# Designing a minibinder against an OTU ubiquitin thioesterase

Our target was the ubiquitin thioesterase OTU from Rhodymeniophycidae, or possibly one domain of it. The site was a largely helical surface where hydrophobic side chains lay among charged ones.

Here is the target sequence: MAIPSRRFIVFSPTPQVPFANRLAYTSRRLLSLAFNQPPIQPVRASSLQVVPVRGDGRCLYRAIAKGLANSEGRRLTENLERADADALRSLAWKAICVDRTKEFAAKHVIEGSISSYCRQMRAPTFYAGEAEMLALVDVLKVPIKVYLNHGGELRNIVTYGEKYKKRKGRLSRDIAVRVLYANGNHYDALVPR

And here is the starting minibinder, 63 residues long: EKYGLYSAIALVDIAPEEERKKVVELMKEAYRKGEVSRERLADAIEIIQNPEAKEELRRFLEE

A model of the two together, with the target as the first chain:
């Protein structure tokens, strides 16, 4: 069995095609930002701190685990981070492949057939993307906010699970998990300073 | 804890009944030891989808 590629899976099947064609499958918001990118710059001073995670196929799940731990006042060792990332993968898998399979097949966010996708999802090196974020916001009952570094400025480009944003006034604003989409192929965590 | 709360949640919803029951008991013990707050356990209960485990933990949290 071939090991899943490190290609980033976003919004559609990811064929080996020119960069411009991959952008055609991105939301209009992401597409607009991609075409206006200045040279990459370090993140400027912000209310959010970038927390790097290992780029090992778990990176989206690692970023989410770090965000959850931060909001809960916990620090993760590498072993605990990996365990939480693998648990999040399992929960996303159950949501997509067991509980809501027809729904996710109809959403057109799954590359290839859903049976093939679900088999691939079990691999620890299989990169997660939009489908997993859509699943996890409903599982975790928290929003997931995706950011880009645009010219040194962090910009929120999409929010999944917006309905979980407000639970009981101002305290509910701080439950969102924030991730930085970097280099078209990686996620890091973003946490409040 | 060695499993972490999200690992426990995943096992409760995915694992066979025998392992699920062990994990439920481990969650109760973590709470009794003060390793998991009432708020965190309540949040975990809302994430759990297995109805037997969810109800057992709700009842435990109420006494």
């Amino acid at each position: 069995m071939a090991i899943p590629s490190r290609r980033f899976i976003v919004f559609s099947p990811t064929p080996q095609v020119p960069f411009a064609n991959r952008l055609a499958y991105t939301s209009r918001r992401l597409l607009s930002l991609a075409f206006n990118q200045p040279p990459i710059q370090p993140v400027r001073a912000s209310s959010l701190q970038v927390v790097p995670v290992r780029g090992d196929g778990r990176c989206l799940y690692r970023a989410i685990a770090k965000g959850l731990a931060n909001s809960e006042g916990r620090r993760l060792t590498e072993n605990l981070e990996r365990a939480d990332a693998d648990a999040l993968r399992s929960l996303a898998w159950k949501a997509i492949c067991v509980d809501r399979t027809k729904e996710f097949a109809a959403k057109h966010v799954i590359e290839g057939s859903i049976s093939s996708y679900c088999r691939q999802m079990r691999a620890p090196t299989f990169y997660a993307g939009e489908a997993e974020m859509l699943a996890l916001v409903d599982v975790l009952k928290v929003p997931i906010k995706v950011y880009l570094n645009h010219g040194g400025e962090l910009r929120n480009i999409v929010t999944y699970g917006e309905k979980y944003k407000k639970r009981k006034g101002r305290l509910s604003r701080d439950i969102a998990v924030r991730v930085l989409y970097a280099n078209g192929n990686h996620y890091d965590a973003l946490v409040p300073r | 804890e060695k499993y972490g709360l999200y690992s426990a949640i995943a096992l409760v919803d995915i694992a066979p009944e025998e392992e699920r029951k062990k994990v439920v008991e481990l969650m109760k013990e973590a709470y009794r030891k003060g390793e998991v707050s009432r708020e965190r356990l309540a949040d975990a209960i809302e994430i759990i989808q297995n109805p037997e485990a969810k109800e057992e933990l709700r009842r435990f949290l109420e006494e």

All the structures and effects you will hear about came from computation, and none from experiment.

At the start, the binder's first helix presented Tyr6, Ile9, Ala10, Asp13 and Ile14 to the target, while its third helix supplied Arg40 and Ile47. Each new design made one replacement in the best binder so far, which I'll call the current lead.

## 1. Asp13 to Asn

So, the Asp13 to Asn variant versus the current lead: it was predicted to bind far more weakly. Asp13, in helix 1, had rested against target Lys94, and with Asn the binder could not be placed reliably. Asn has nearly the same shape but no charge, so a negative charge beside that lysine may have mattered. Asp13 stayed.

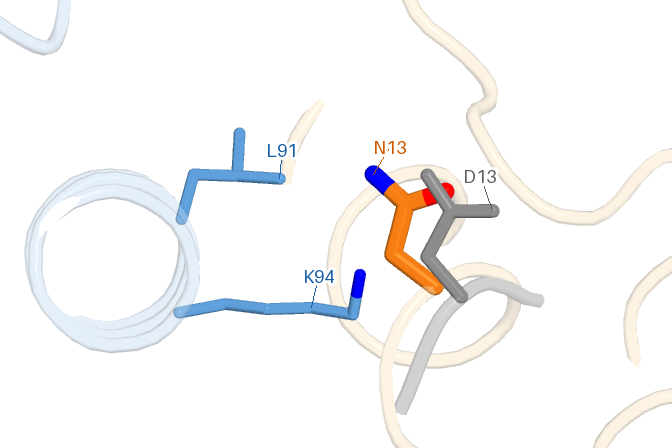
Asp13 to Asn near target Leu91 and Lys94, with the old side chain gray, the new one orange and target residues blue. The close-ups each come from a single predicted structure, whose polar contacts are dashed; only those that persist from model to model count as bonds in the text.

## 2. Ile47 to Val

Against the current lead, the Ile47 to Val variant lost heavily on predicted affinity. Ile47, in helix 3, had nestled against target Val139 and Leu140, and the variant gave no trustworthy complex. Val is one carbon smaller and perhaps filled this hydrophobic patch less well. Ile47 was retained.

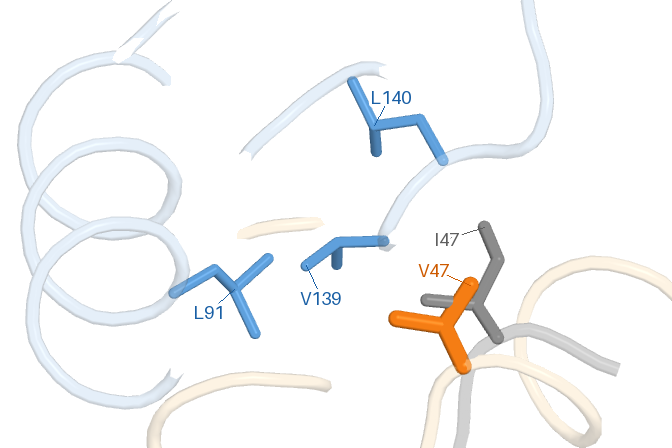
Ile47 to Val, with target Leu91, Val139 and Leu140.

## 3. Asp13 to Val

Carrying Asp13 to Val, the binder was severely impaired in predicted binding relative to the current lead. Where Asp had met target Lys94, there was again no dependable arrangement to inspect. Both a polar and a hydrophobic replacement had now been dropped, and the missing charge was their likeliest shared problem.

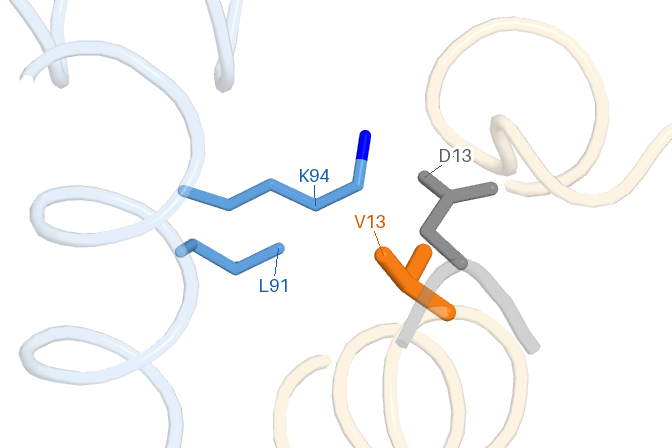
Asp13 to Val, with target Leu91 and Lys94.

## 4. Tyr6 to Phe

Now, Tyr6 to Phe versus the current lead: computed binding was much weaker. From helix 1, Tyr6 had lain against target Leu68, Asp84 and Leu140 and made a hydrogen bond to Glu72. The Phe variant found no convincing placement and was set aside. Since only the hydroxyl was removed, that hydrogen bond probably helped anchor the ring.

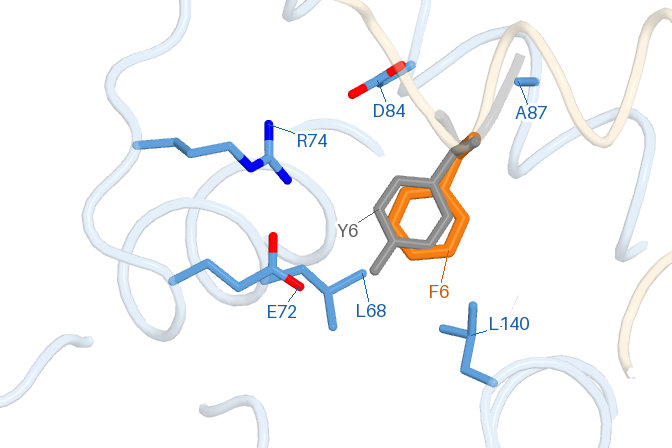
Tyr6 to Phe among target residues including Leu68, Glu72, Asp84 and Leu140.

## 5. Val12 to Ile

Against the current lead, the Val12 to Ile variant won on predicted affinity. Neither side chain at this helix 1 position kept up any contact with the target, so the interface did not explain the gain. Ile generally suits a helix better than Val and might have steadied the binder. This design became the current lead, and Ile12 was carried forward.

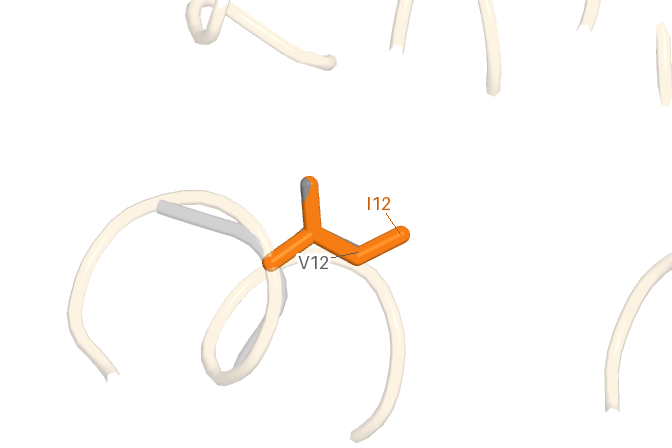
Val12 to Ile, with no target residue close enough to draw.

## 6. Tyr6 to Trp

With Tyr6 to Trp, the binder was greatly impaired in modelled binding, and the current lead stood. Tyr had fitted against target Leu68, Asp84 and Leu140 while bonding to Glu72, but Trp left the complex uncertain. Its larger ring can donate a hydrogen bond, though from a different place. Together with Phe, this suggested a need for Tyr's precisely placed hydroxyl.

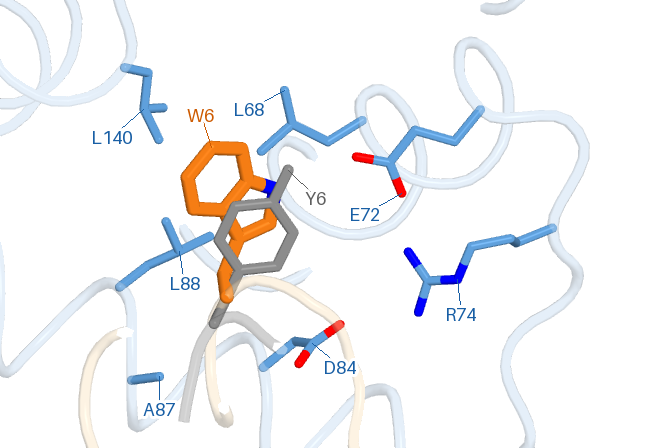
Tyr6 to Trp among target residues including Leu68, Glu72, Leu88 and Leu140.

## 7. Glu1 to Asp

So, Glu1 to Asp versus the current lead: they were predicted to bind about the same. In the binder's opening loop, Glu1 had only grazed target Leu80, and Asp brushed both Arg74 and Leu80. Shortening a loosely engaged side chain while keeping its charge apparently mattered little. Glu1 stayed.

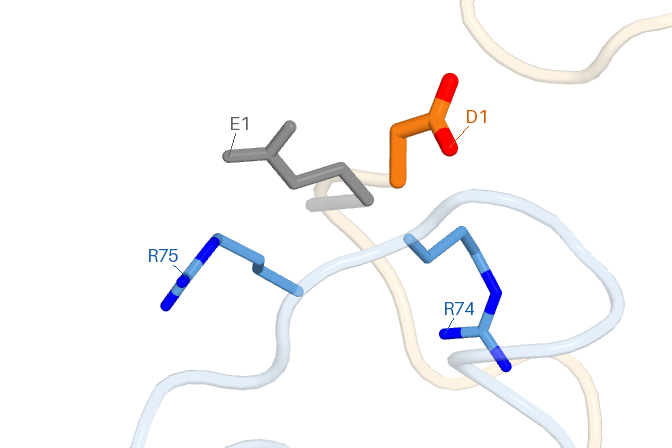
Glu1 to Asp, with target Arg74 and Arg75.

## 8. Ile9 to Arg

Set against the current lead, the Ile9 to Arg variant lost by a wide margin on computed affinity. Ile9, in helix 1, had made a hydrophobic contact with target Leu91, and no reliable complex emerged with Arg. A long, charged side chain was presumably a poor partner for that leucine. The replacement was discarded.

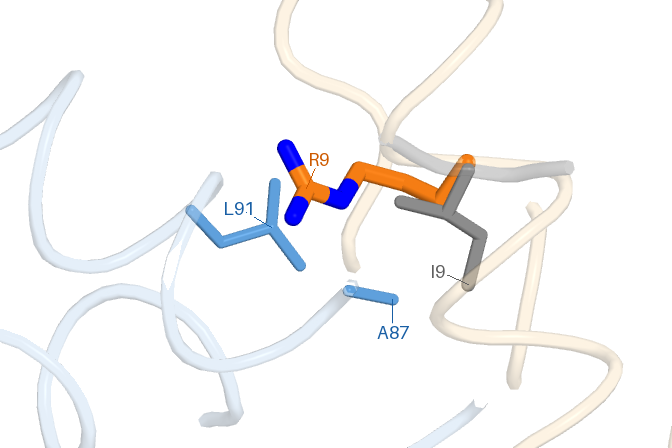
Ile9 to Arg laid onto the earlier design's pose, with target Ala87 and Leu91.

## 9. Arg40 to Ala

Carrying Arg40 to Ala, the binder fell far below the current lead in predicted binding. Arg40, in helix 3, had formed a salt bridge with target Glu72 and leaned on Arg74 despite their like charges. Ala held on to neither.

Elsewhere, binder Leu5 met target Arg74, and Leu5 and Tyr6 gained backbone hydrogen bonds to target Asp84, while binder Asp13 and Ile14 let go of target Lys94. The lost contacts seemed to outweigh both the new ones and any relief from repulsion. Arg40 remained.

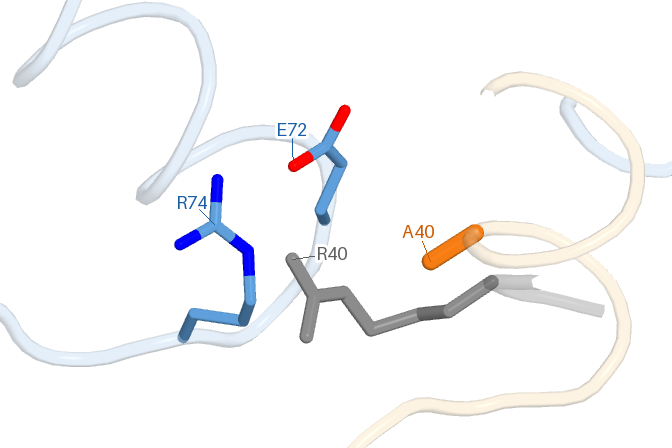
Arg40 to Ala, with target Glu72 and Arg74.

## 10. Gln49 to Tyr

Next, Gln49 to Tyr versus the current lead: the variant was expected to bind far more weakly. Gln49, in the loop after helix 3, had no persistent contact with the target, and the Tyr variant could not be positioned with confidence. The contacts offered no explanation, and Gln49 was kept.

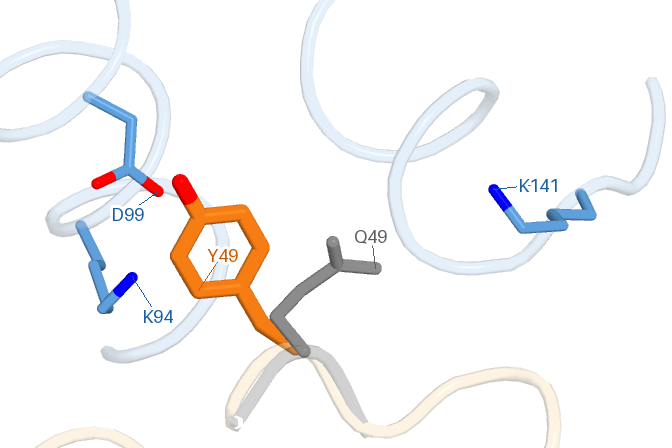
Gln49 to Tyr laid onto the earlier design's pose, with target Lys94, Asp99 and Lys141.

## 11. Gln49 to Asn

Against the current lead, the Gln49 to Asn variant lost badly on predicted affinity and was dropped. There had been no steady contact to lose, yet the binder's placement again became uncertain. Asn keeps the amide on a shorter arm, so bulk alone could not account for both results here. Perhaps Gln's reach and its amide were needed together.

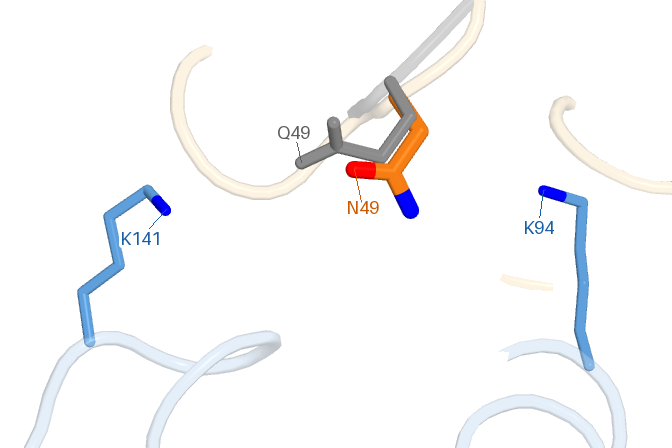
Gln49 to Asn laid onto the earlier design's pose, with target Lys94 and Lys141.

## 12. Val23 to Ala

Carrying Val23 to Ala, the binder was improved in computed binding over the current lead. This helix 2 position had no lasting target contact before or after, but binder Gln49 gained a hydrogen bond to target Lys94. Small, helix-friendly Ala may have let the binder's helices settle differently. The current lead now carried Ile12 and Ala23.

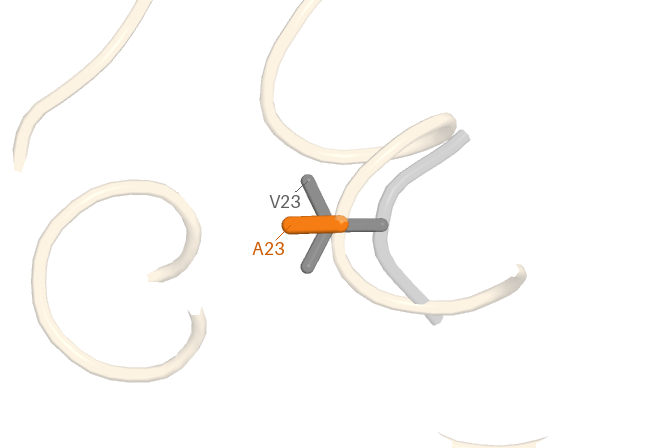
Val23 to Ala, with no target residue near enough to show.

## 13. Tyr3 to Phe

So, Tyr3 to Phe versus the current lead: the variant was predicted to bind tighter. In the opening loop, Tyr3 had just skimmed target Leu80, whereas Phe settled against target Met1 and Ile3. The binder shifted on the target, and its Leu11 picked up target Phe8.

Losing the hydroxyl probably suited the ring to this hydrophobic patch. Notice the contrast with binder position 6, where the same replacement had removed a hydroxyl that had a bonding partner. Phe3 joined Ile12 and Ala23 in the current lead.

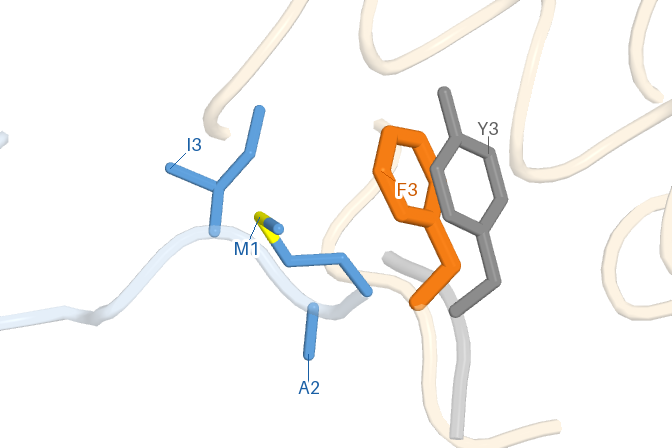
Tyr3 to Phe, with target Met1, Ala2 and Ile3.

## 14. Leu11 to Arg

Against the current lead, the Leu11 to Arg variant suffered a large loss in modelled affinity. Leu11, in helix 1, had pressed against target Ile3 and Phe8, but Arg found no steady partner. The binder moved, and its Phe3 came away from target Ile3.

Binder Lys2 and Tyr6 gained contacts with target Leu80 and Asp84, respectively, and binder Ser7 hydrogen-bonded to the backbone of target Ala83. These apparently could not make up for the lost hydrophobic packing, and Leu11 stayed.

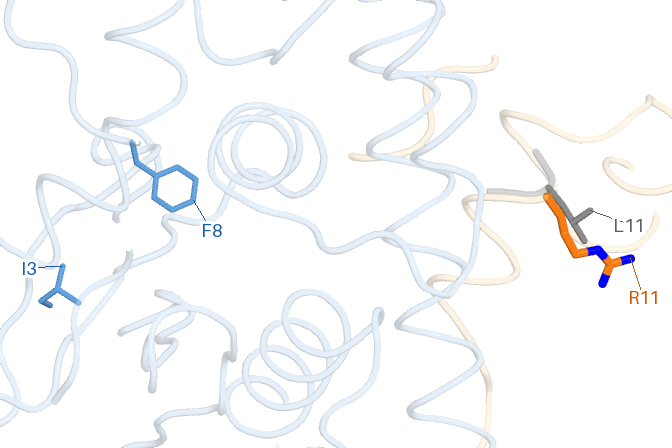
Leu11 to Arg, with target Ile3 and Phe8.

## 15. Ser7 to Ala

With Ser7 to Ala, the binder was impaired in predicted binding relative to the current lead. Ser7, in helix 1, had sat against target Ile3, while Ala made only glancing contact with target Ala87. Binder Phe3 also lost target Ile3, and binder Leu11 lost target Phe8. Although Ala usually favors helices, Ser seemed better at seating this one against the patch, and it was retained.

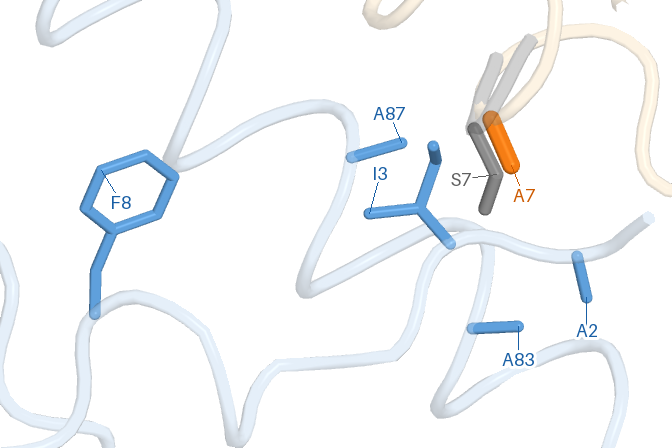
Ser7 to Ala, with target Ala2, Ile3, Phe8, Ala83 and Ala87.

## 16. Glu39 to Lys

Then, Glu39 to Lys versus the current lead: computed binding was weaker. Glu39, in helix 3, had formed a salt bridge with target Arg173, and Lys put a positive charge beside that arginine. The binder shifted, its Asp43 lost a salt bridge to target Lys166, and its Phe3 and Leu11 parted from target Ile3 and Phe8, respectively. Local repulsion plausibly unsettled the wider interface. Glu39 was kept.

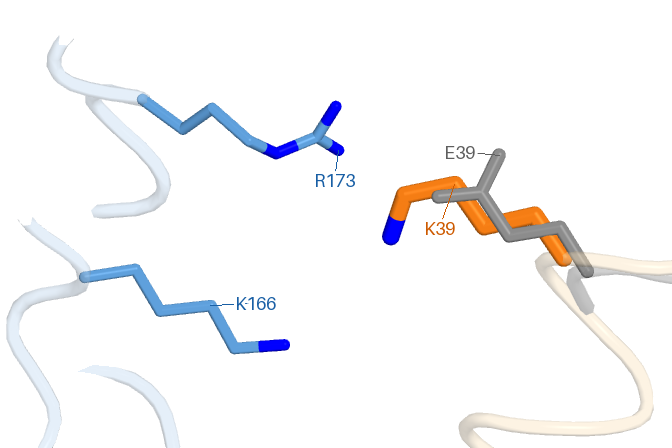
Glu39 to Lys, with target Lys166 and Arg173.

## 17. Ile47 to Val

Against the current lead, which had changed since design 2, the Ile47 to Val variant again lost heavily on predicted affinity and was not kept. This time the contacts could be read: Val still met target Val139 and Leu140, as Ile had. Binder Tyr6 gained target Asp84, but binder Phe3 lost target Ile3 and binder Leu11 lost target Phe8. Ile's extra carbon may have helped set how the whole binder sat, though the local contacts alone did not explain so large a drop.

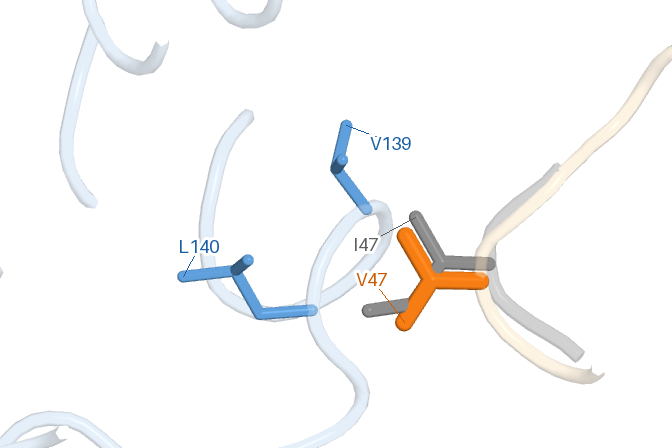
Ile47 to Val, with target Val139 and Leu140.

## What this target wants from a binder

The best overall was design 13, which combined Val12 to Ile, Val23 to Ala and Tyr3 to Phe, and was predicted to bind far better than the start.

Here is its sequence: EKFGLYSAIALIDIAPEEERKKAVELMKEAYRKGEVSRERLADAIEIIQNPEAKEELRRFLEE

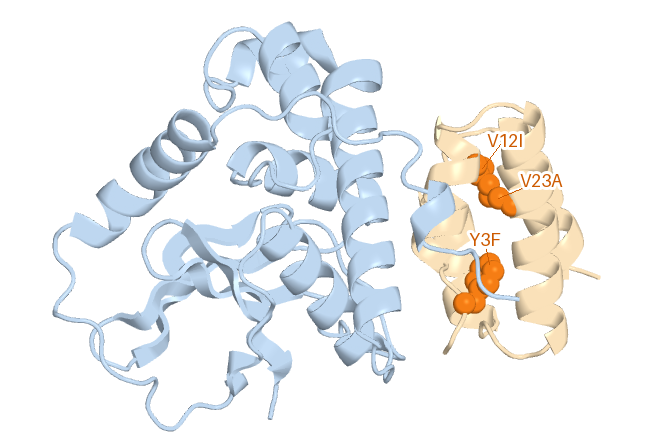
The whole final complex, with the target pale blue, the binder pale orange and the side chains that differ from the start as orange spheres.

In this confidently modelled interface, the predictions favored hydrophobic binder side chains in three areas: Ile9 on target Leu91, Ile47 on target Val139 and Leu140, and Phe3 with Leu11 on the patch of target Met1, Ile3 and Phe8, supported by binder Ser7. At binder position 6 they favored Tyr, with its ring against leucines and its hydroxyl bonded to target Glu72.

Around those contacts, they favored complementary charges, with binder Asp13 by target Lys94, binder Glu39 by target Arg173, and binder Arg40 by target Glu72. Binder Asp43 also paired with target Lys166, but was never varied. They preferred Gln at binder position 49, within reach of target Lys94, and Ile12 and Ala23 away from direct contact.

The predictions argued against putting Arg at hydrophobic positions 9 or 11, neutralizing or reversing the tested charges, and treating similar side chains as interchangeable. At Tyr6, Ile47 and Gln49, removing a single hydroxyl or carbon was enough to cause a large loss in predicted binding.